# Substitutions in a minibinder against a DUF1018 domain-containing protein

The target, a DUF1018 domain-containing protein: MTAKPLSPAQLKKIQTMFGKLGFEPEDKQGIISSLTNGRATSTKDITFDEAKYLINYLVGQAEPDKVTYQEQCRKVIGRIYRLSYEIGMSYGDTPEDKLMNCAKINKFCRERGAVKKNINEMNLQELKKTHKQFEAILQNNFDNAIRQLIRKSINQKVVMK

The starting minibinder: SYSPEEIQRIVRRHFIEDPELRRALRAYRFSYEDNVTVQKAMVLSVISGKEPIETLRDKIVRKLREAVRSGSPGAKEEVRRFLRREIRRFES

Folding the sequences together gives this model.
Amino acid sequence: MTAKPLSPAQLKKIQTMFGKLGFEPEDKQGIISSLTNGRATSTKDITFDEAKYLINYLVGQAEPDKVTYQEQCRKVIGRIYRLSYEIGMSYGDTPEDKLMNCAKINKFCRERGAVKKNINEMNLQELKKTHKQFEAILQNNFDNAIRQLIRKSINQKVVMK
Amino acid sequence: SYSPEEIQRIVRRHFIEDPELRRALRAYRFSYEDNVTVQKAMVLSVISGKEPIETLRDKIVRKLREAVRSGSPGAKEEVRRFLRREIRRFES
């Protein structure tokens, strides 16, 4: 069992959104077929992950300003996560590593962050502030690393006399 | 020869303040340790005087871009081997 079916809550949400947006049956069938690469034509036959994607798509049709805002947040979150690797906070690429990395980032944000919240609790402006903080940490870490490398190289010359 | 402050300024300019190098390293998602290895190569380039830092920087950017275009599983390790060879050369 490698594919989880959509949940009853997802099905209800999708049917409500289809109704709200006024889609004809042919439109629904076409969307479902396209979503599933021809595997299915009925909403009830899609997977959990496919339903998650479809809900986001339908919300975007109904509330385009909200989807734009959510995409902006997602982009800033992605930049923060990428910076966390350069800072030395995050490692690896397995699902287990990613869970640990998320926990480390959230712990840092709650305890030492400019905003004192988990990432998922931040609005766009709070995310931008956190991103700016991570950029500053990066520059300081690199400056410190260069300084240490220079001192180590000088000290090795003295010891080897 | 350069003072520690001068070496810091030169390496900072060619590593931290170089947008092309920063983008190349980010595109390949190099770790903190990998970034420090690049910094080490640059520090040693300046201290040893065996190669202009600009030449080393250009080689690194080229290697990173080739690795990204390749997409192969071993491409990161090839960049790491290149950096280790340069470090050994500068230390000799």

All structures and binding effects described here were computed rather than measured, and only experiments could confirm them.

## 1. Y32→F and A67→G

Binder Y32, in helix 3, lay against target E86, I87, G88 and F142 and shared a backbone hydrogen bond with target Y85. Binder A67, in helix 4, had no steady target contact. With Y32→F and A67→G, the modelled interaction became stronger, and this design became the incumbent, the basis for further substitutions.

F32 gave up the Y85 bond and the G88 contact but reached target N141, while binder I16 gained target Q139. Without its hydroxyl, the ring may have settled better beside F142, although A67→G could also have contributed.

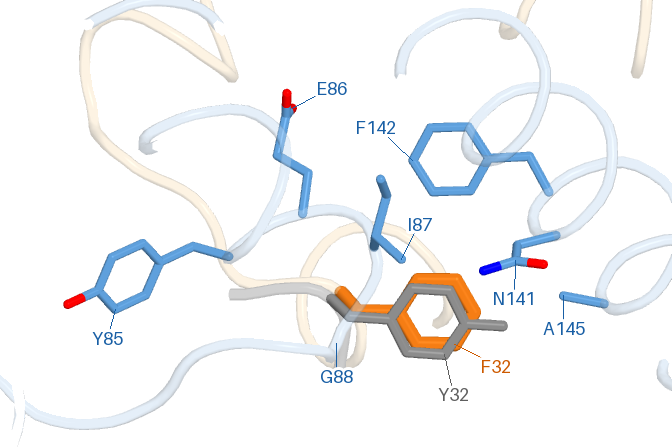
Binder Y32→F near target Y85, E86, I87, N141 and F142, with the old side chain gray, the new one orange and target residues blue. In every panel, a dashed line is a polar contact in that particular model; the discussion ignores those that don't recur across predictions.

## 2. F30→N and K40→I

Binder loop residue F30 only grazed target E86, and K40 in helix 3 rested on target L149. Substituting F30→N and K40→I made the modelled interaction much weaker.

N30 hydrogen-bonded to target R82 and E86, and I40 still met L149. Elsewhere, binder Q8, I16 and F32 lost contact with target R147, D143 and N141, respectively. The new loop bonds may have come at the expense of the wider fit.

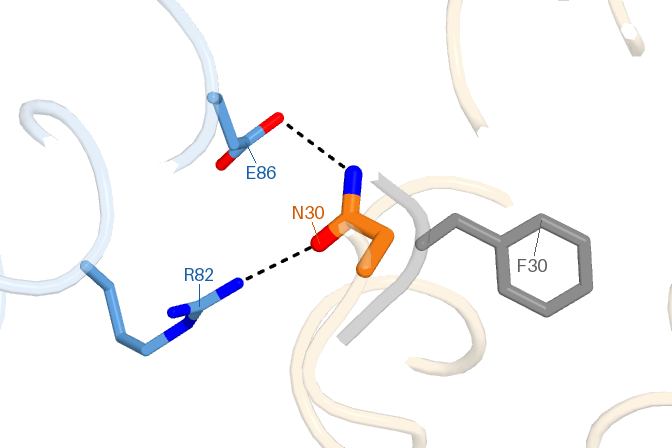
Binder F30→N beside target R82 and E86.

## 3. R12→L and F30→I

In binder helix 1, R12 formed a salt bridge with target D143, while binder F30 skimmed target E86. The modelled interaction weakened sharply after R12→L and F30→I.

L12 touched target D143 and I146, and I30 remained peripheral. Binder Q8 lost its bond to target R147, and binder I16 parted from D143 and I146. Leaving the aspartate beside a nonpolar side chain was a plausible cost, though the loop substitution could have shared the blame.

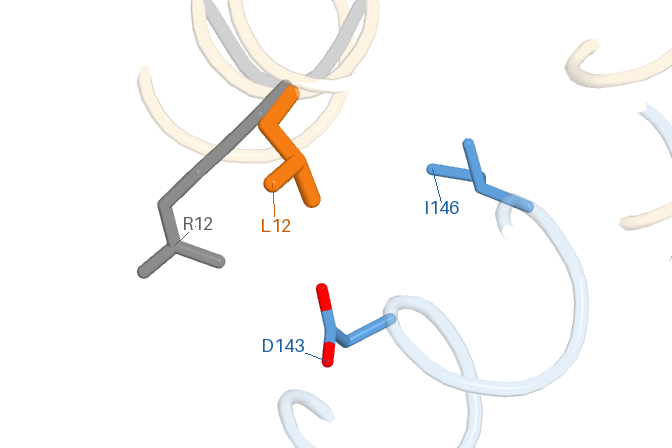
Binder R12→L near target D143 and I146, with the old binder laid onto the new pose.

## 4. Q8→N and V11→Q

Binder Q8 and V11, both in helix 1, lay against target I146, and Q8 also hydrogen-bonded to target D143 and R147. Together, Q8→N and V11→Q gave a much weaker modelled interaction.

Both new residues bonded to D143, and N8 to R147, but the pose shifted. Binder P4 moved from target I154 to R147, and binder I16 left D143 and I146. A shorter reach at position 8 and a polar group beside I146 may have displaced the helix.

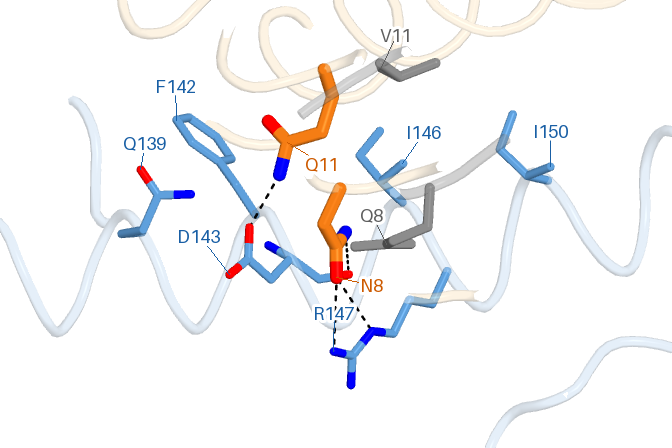
Binder Q8→N and V11→Q among target F142, D143, I146, R147 and I150.

## 5. P4→I and L44→N

Binder P4, early in helix 1, touched target I154, and L44 in helix 3 brushed target S153. The step combining P4→I with L44→N weakened the modelled interaction.

I4 reached both target I150 and I154, whereas N44 had no steady partner. The contacts did not explain the result. Proline often suits the start of a helix and asparagine is a poor helix former, so the cost may have lain within the binder.

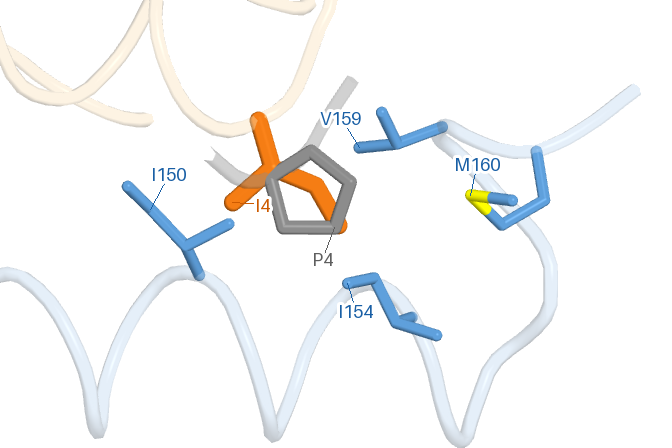
Binder P4→I near target I150, I154, V159 and M160.

## 6. R26→Y and V43→N

Binder R26 in helix 2 made a salt bridge with target E86, and V43 in helix 3 sat against target L149 and I150. Under R26→Y and V43→N, the modelled interaction became far weaker.

The binder could not be placed reliably, so no new contacts could be read. Removing a charge pair while putting an amide against a hydrophobic patch may have undermined separate parts of the interface at once.

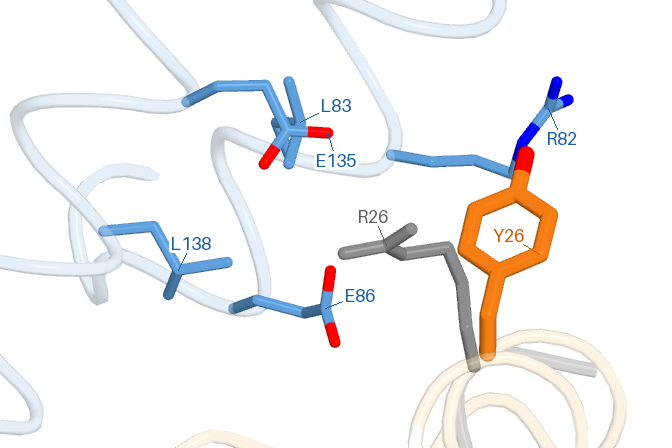
Binder R26→Y near target R82, E86 and E135, with the variant laid onto the earlier design's pose.

## 7. V11→I and R22→Q

Binder V11 touched target I146, while R22 in helix 2 paired with target E86 and leaned on F142. A weaker modelled interaction followed V11→I and R22→Q.

I11 kept the I146 contact, but Q22 had no lasting partner, and binder Q39 lost its hydrogen bond to the F142 backbone. Position 22 was the likelier cause, since glutamine lacks both the charge and the reach of arginine.

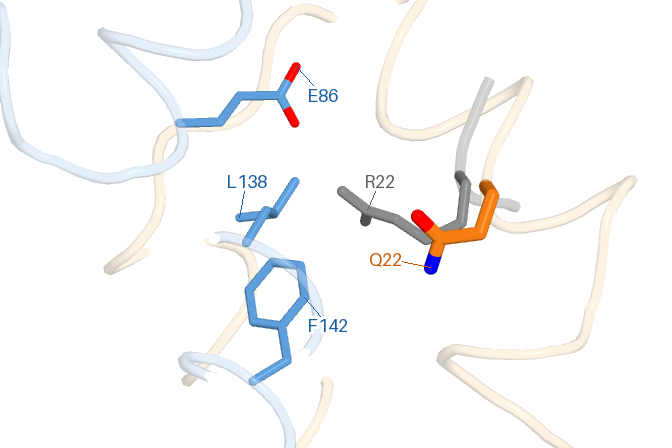
Binder R22→Q near target E86, L138 and F142.

## 8. N35→M and I47→H

Along binder helix 3, N35 contacted target F142 and I47 contacted target K157. With N35→M and I47→H, the modelled interaction lost strength.

M35 stayed on F142, while H47 met target I154 instead of K157. Binder R22 gained a salt bridge to target E135 but left F142, and binder R26 and F32 lost their packing against target E86. The longer methionine may have disturbed this cluster, though its effect was not separated from the histidine's.

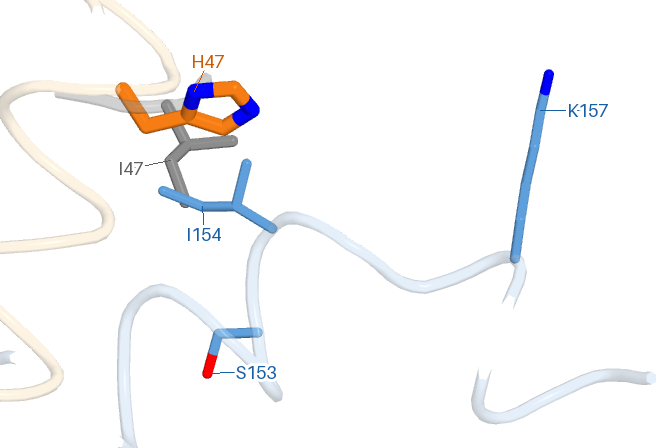
Binder I47→H beside target S153, I154 and K157.

## 9. R26→T and K40→L

Binder R26 held its salt bridge to target E86, and binder K40 lay along target L149. The modelled interaction came out weaker with R26→T and K40→L.

T26 touched target R82 and hydrogen-bonded to E86, which also gained a bond from binder N35. L40 kept L149, but binder Q39 lost its packing against target F142. Neutral hydrogen bonds were perhaps an incomplete replacement for the charge pair.

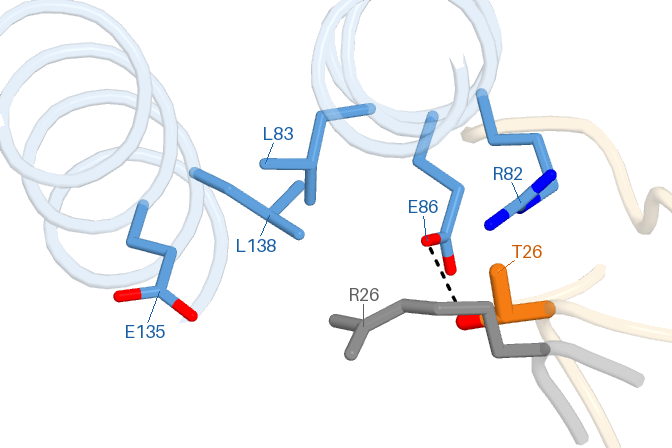
Binder R26→T near target R82, E86 and E135.

## 10. I7→F and F30→M

Binder I7 in helix 1 rested on target I150, and binder F30 made only glancing contact with target E86. Introducing I7→F and F30→M left the modelled interaction weaker.

F7 spanned target I150 and I154, and M30 stayed at the margin. These contacts offered no clear explanation, but they showed that touching more of the target did not guarantee a predicted gain.

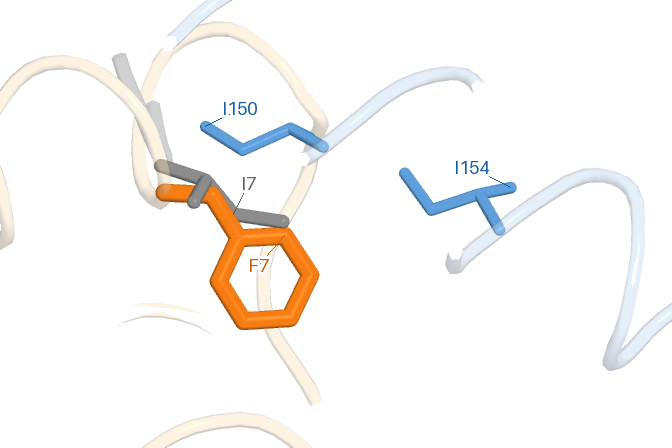
Binder I7→F against target I150 and I154.

## 11. R26→Q and F32→L

Binder R26 was paired with target E86, while binder F32 nestled among target E86, I87, N141 and F142. After R26→Q and F32→L, the modelled interaction was weaker than the incumbent's.

Q26 made a hydrogen bond in place of the salt bridge, L32 touched only target G88, and binder Q39 came away from F142. Both the lost charge and the lost ring could have mattered.

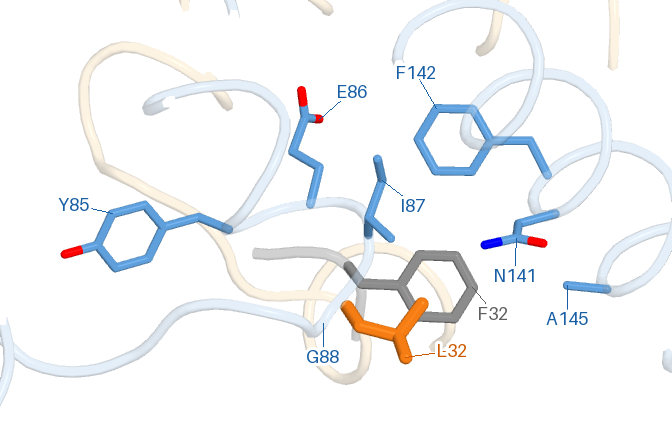
Binder F32→L near target E86, I87, G88, N141 and F142.

## 12. S31→D and Q39→M

Binder loop residue S31 had no steady target contact. Q39 in helix 3 lay against target F142 and I146 and hydrogen-bonded to the F142 backbone. The modelled interaction grew stronger with S31→D and Q39→M, and both were carried forward in the new incumbent.

M39 kept the packing without the hydrogen bond, D31 lightly touched target Y85 and E86, and binder F32 gained target G88. Methionine plausibly suited this hydrophobic surface better than an amide did. Aspartate can also stabilize the start of a helix, so neither substitution earned sole credit.

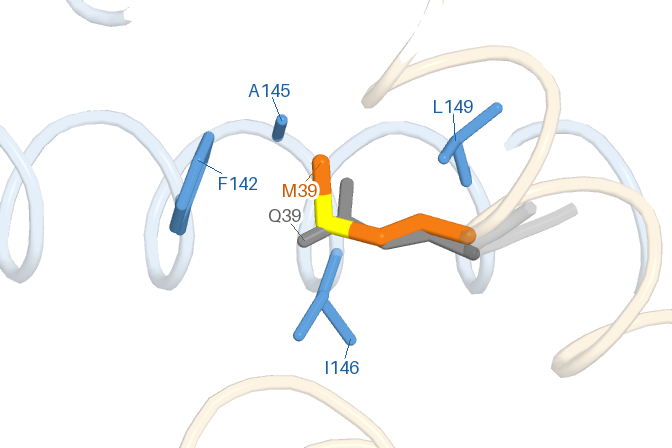
Binder Q39→M among target F142, A145, I146 and L149.

## 13. V11→I and R26→F

In the new incumbent, binder V11 touched target I146, and binder R26 formed salt bridges with target E86 and E135. Pairing V11→I with R26→F weakened the modelled interaction greatly.

I11 still met I146, but F26 contacted only target R82. Binder I16 left target D143, and binder F32 lost the backbone bond to target Y85, which was present again in this incumbent. Removing a positive charge from beside the glutamates was the likelier cause.

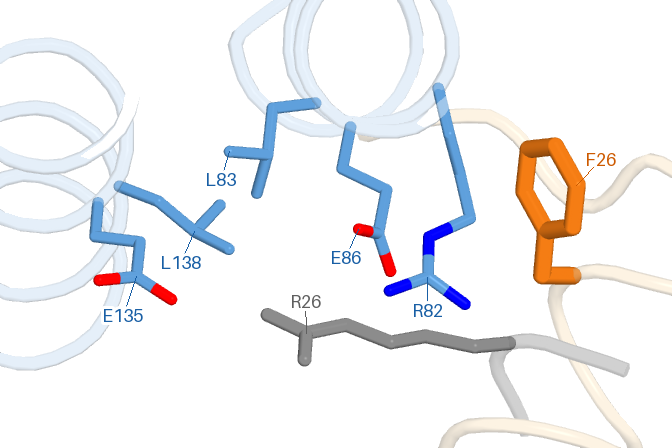
Binder R26→F near target R82, E86 and E135.

## 14. I16→F and F32→I

Binder I16 in helix 1 contacted target F142, D143 and I146. Binder F32 bonded to the target Y85 backbone and lay against E86, I87, G88, N141 and F142. A far weaker modelled interaction resulted from I16→F and F32→I.

F16 touched target Q139 and F142, while I32 merely skimmed Y85 through G88. As with leucine in step 11, an aliphatic side chain seemed unable to fill the ring's place, though neither was tested alone.

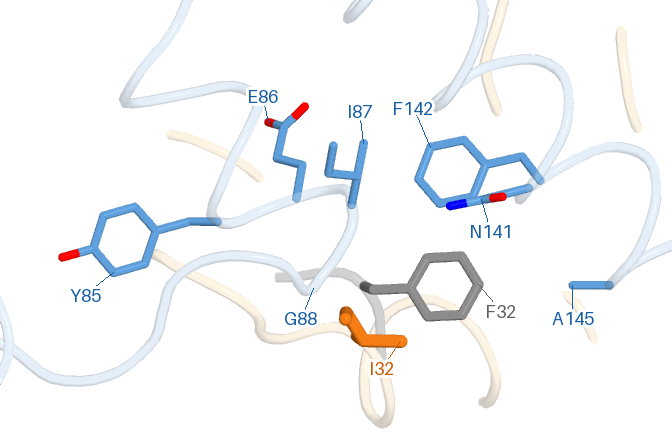
Binder F32→I near target Y85 through G88, N141 and F142.

## 15. R12→K and F15→Y

In binder helix 1, R12 paired with target D143 and F15 rested on target F142. The substitutions R12→K and F15→Y made the modelled interaction weaker.

Both contacts survived, and the only loss was between binder I16 and D143, so the contacts explained little. A hydroxyl near hydrophobic F142, or lysine's different geometry, may have carried a cost.

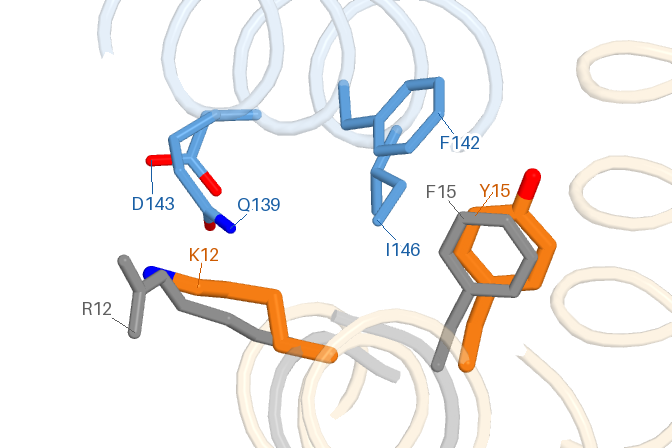
Binder R12→K and F15→Y near target Q139, F142, D143 and I146.

## 16. F30→M and M39→L

Binder F30 grazed target E86, and binder M39 lay across target F142 and I146. With F30→M and M39→L, the modelled interaction weakened.

L39 kept the same partners, but M30 had none. Binder I16 left target D143 and I146, and binder F32 lost its bond to target Y85. Branched leucine may have fitted less well than flexible methionine. However, F30→M also appeared in the weaker design of step 10, so F30 may have been supporting the binder's loop.

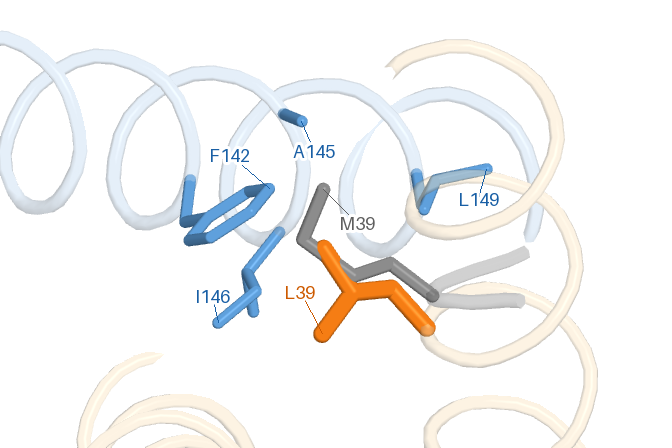
Binder M39→L among target F142, A145, I146 and L149.

## 17. V11→I and R12→Q

Binder V11 sat against target I146, next to the salt bridge between binder R12 and target D143. The modelled interaction was essentially unchanged by V11→I and R12→Q, and the incumbent stayed.

I11 kept I146 and Q12 hydrogen-bonded to D143, although binder I16 lost that aspartate. Position 12 therefore seemed able to do without a charge if it remained polar, unless the isoleucine was offsetting a loss.

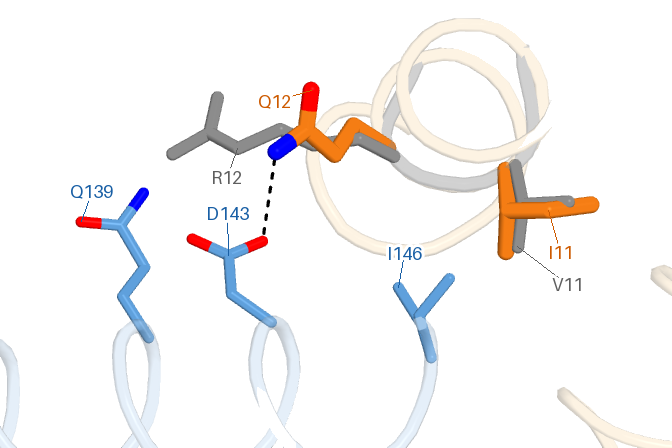
Binder R12→Q and V11→I near target Q139, D143 and I146.

## What the target wanted from a binder

The best design came from step 12 and carried S31→D, Y32→F, Q39→M and A67→G. Its modelled interaction was much stronger than the starting design's, and its interface was predicted with confidence.

Its sequence: SYSPEEIQRIVRRHFIEDPELRRALRAYRFDFEDNVTVMKAMVLSVISGKEPIETLRDKIVRKLREGVRSGSPGAKEEVRRFLRREIRRFES

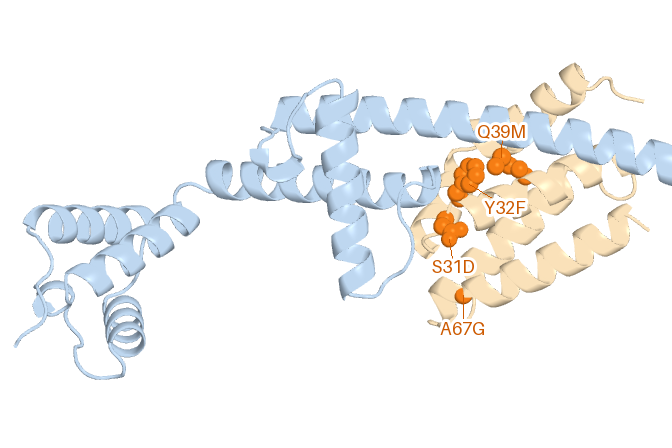
The whole final complex, with the target pale blue, the binder pale orange and the side chains that differ from the start as orange spheres.

Because substitutions came in pairs, preferences at single positions remained inferences. The predictions favored nonpolar cover for the target's helical face of F142, I146, L149, I150 and I154, supplied mainly by binder P4, I7, V11, F15, I16, M39 and V43. They favored phenylalanine at binder position 32, between target I87 and F142, and methionine at 39 together with aspartate at 31.

Around that core, they favored arginines at binder positions 22 and 26 facing target E86 and E135, glutamine at 8 reaching the target backbone, and arginine or glutamine at 12 beside target D143. They argued against neutralizing the helix 2 arginines, putting polar groups at binder 11 or 43, making 12 or 32 aliphatic, or replacing binder F30 merely because it made so little contact.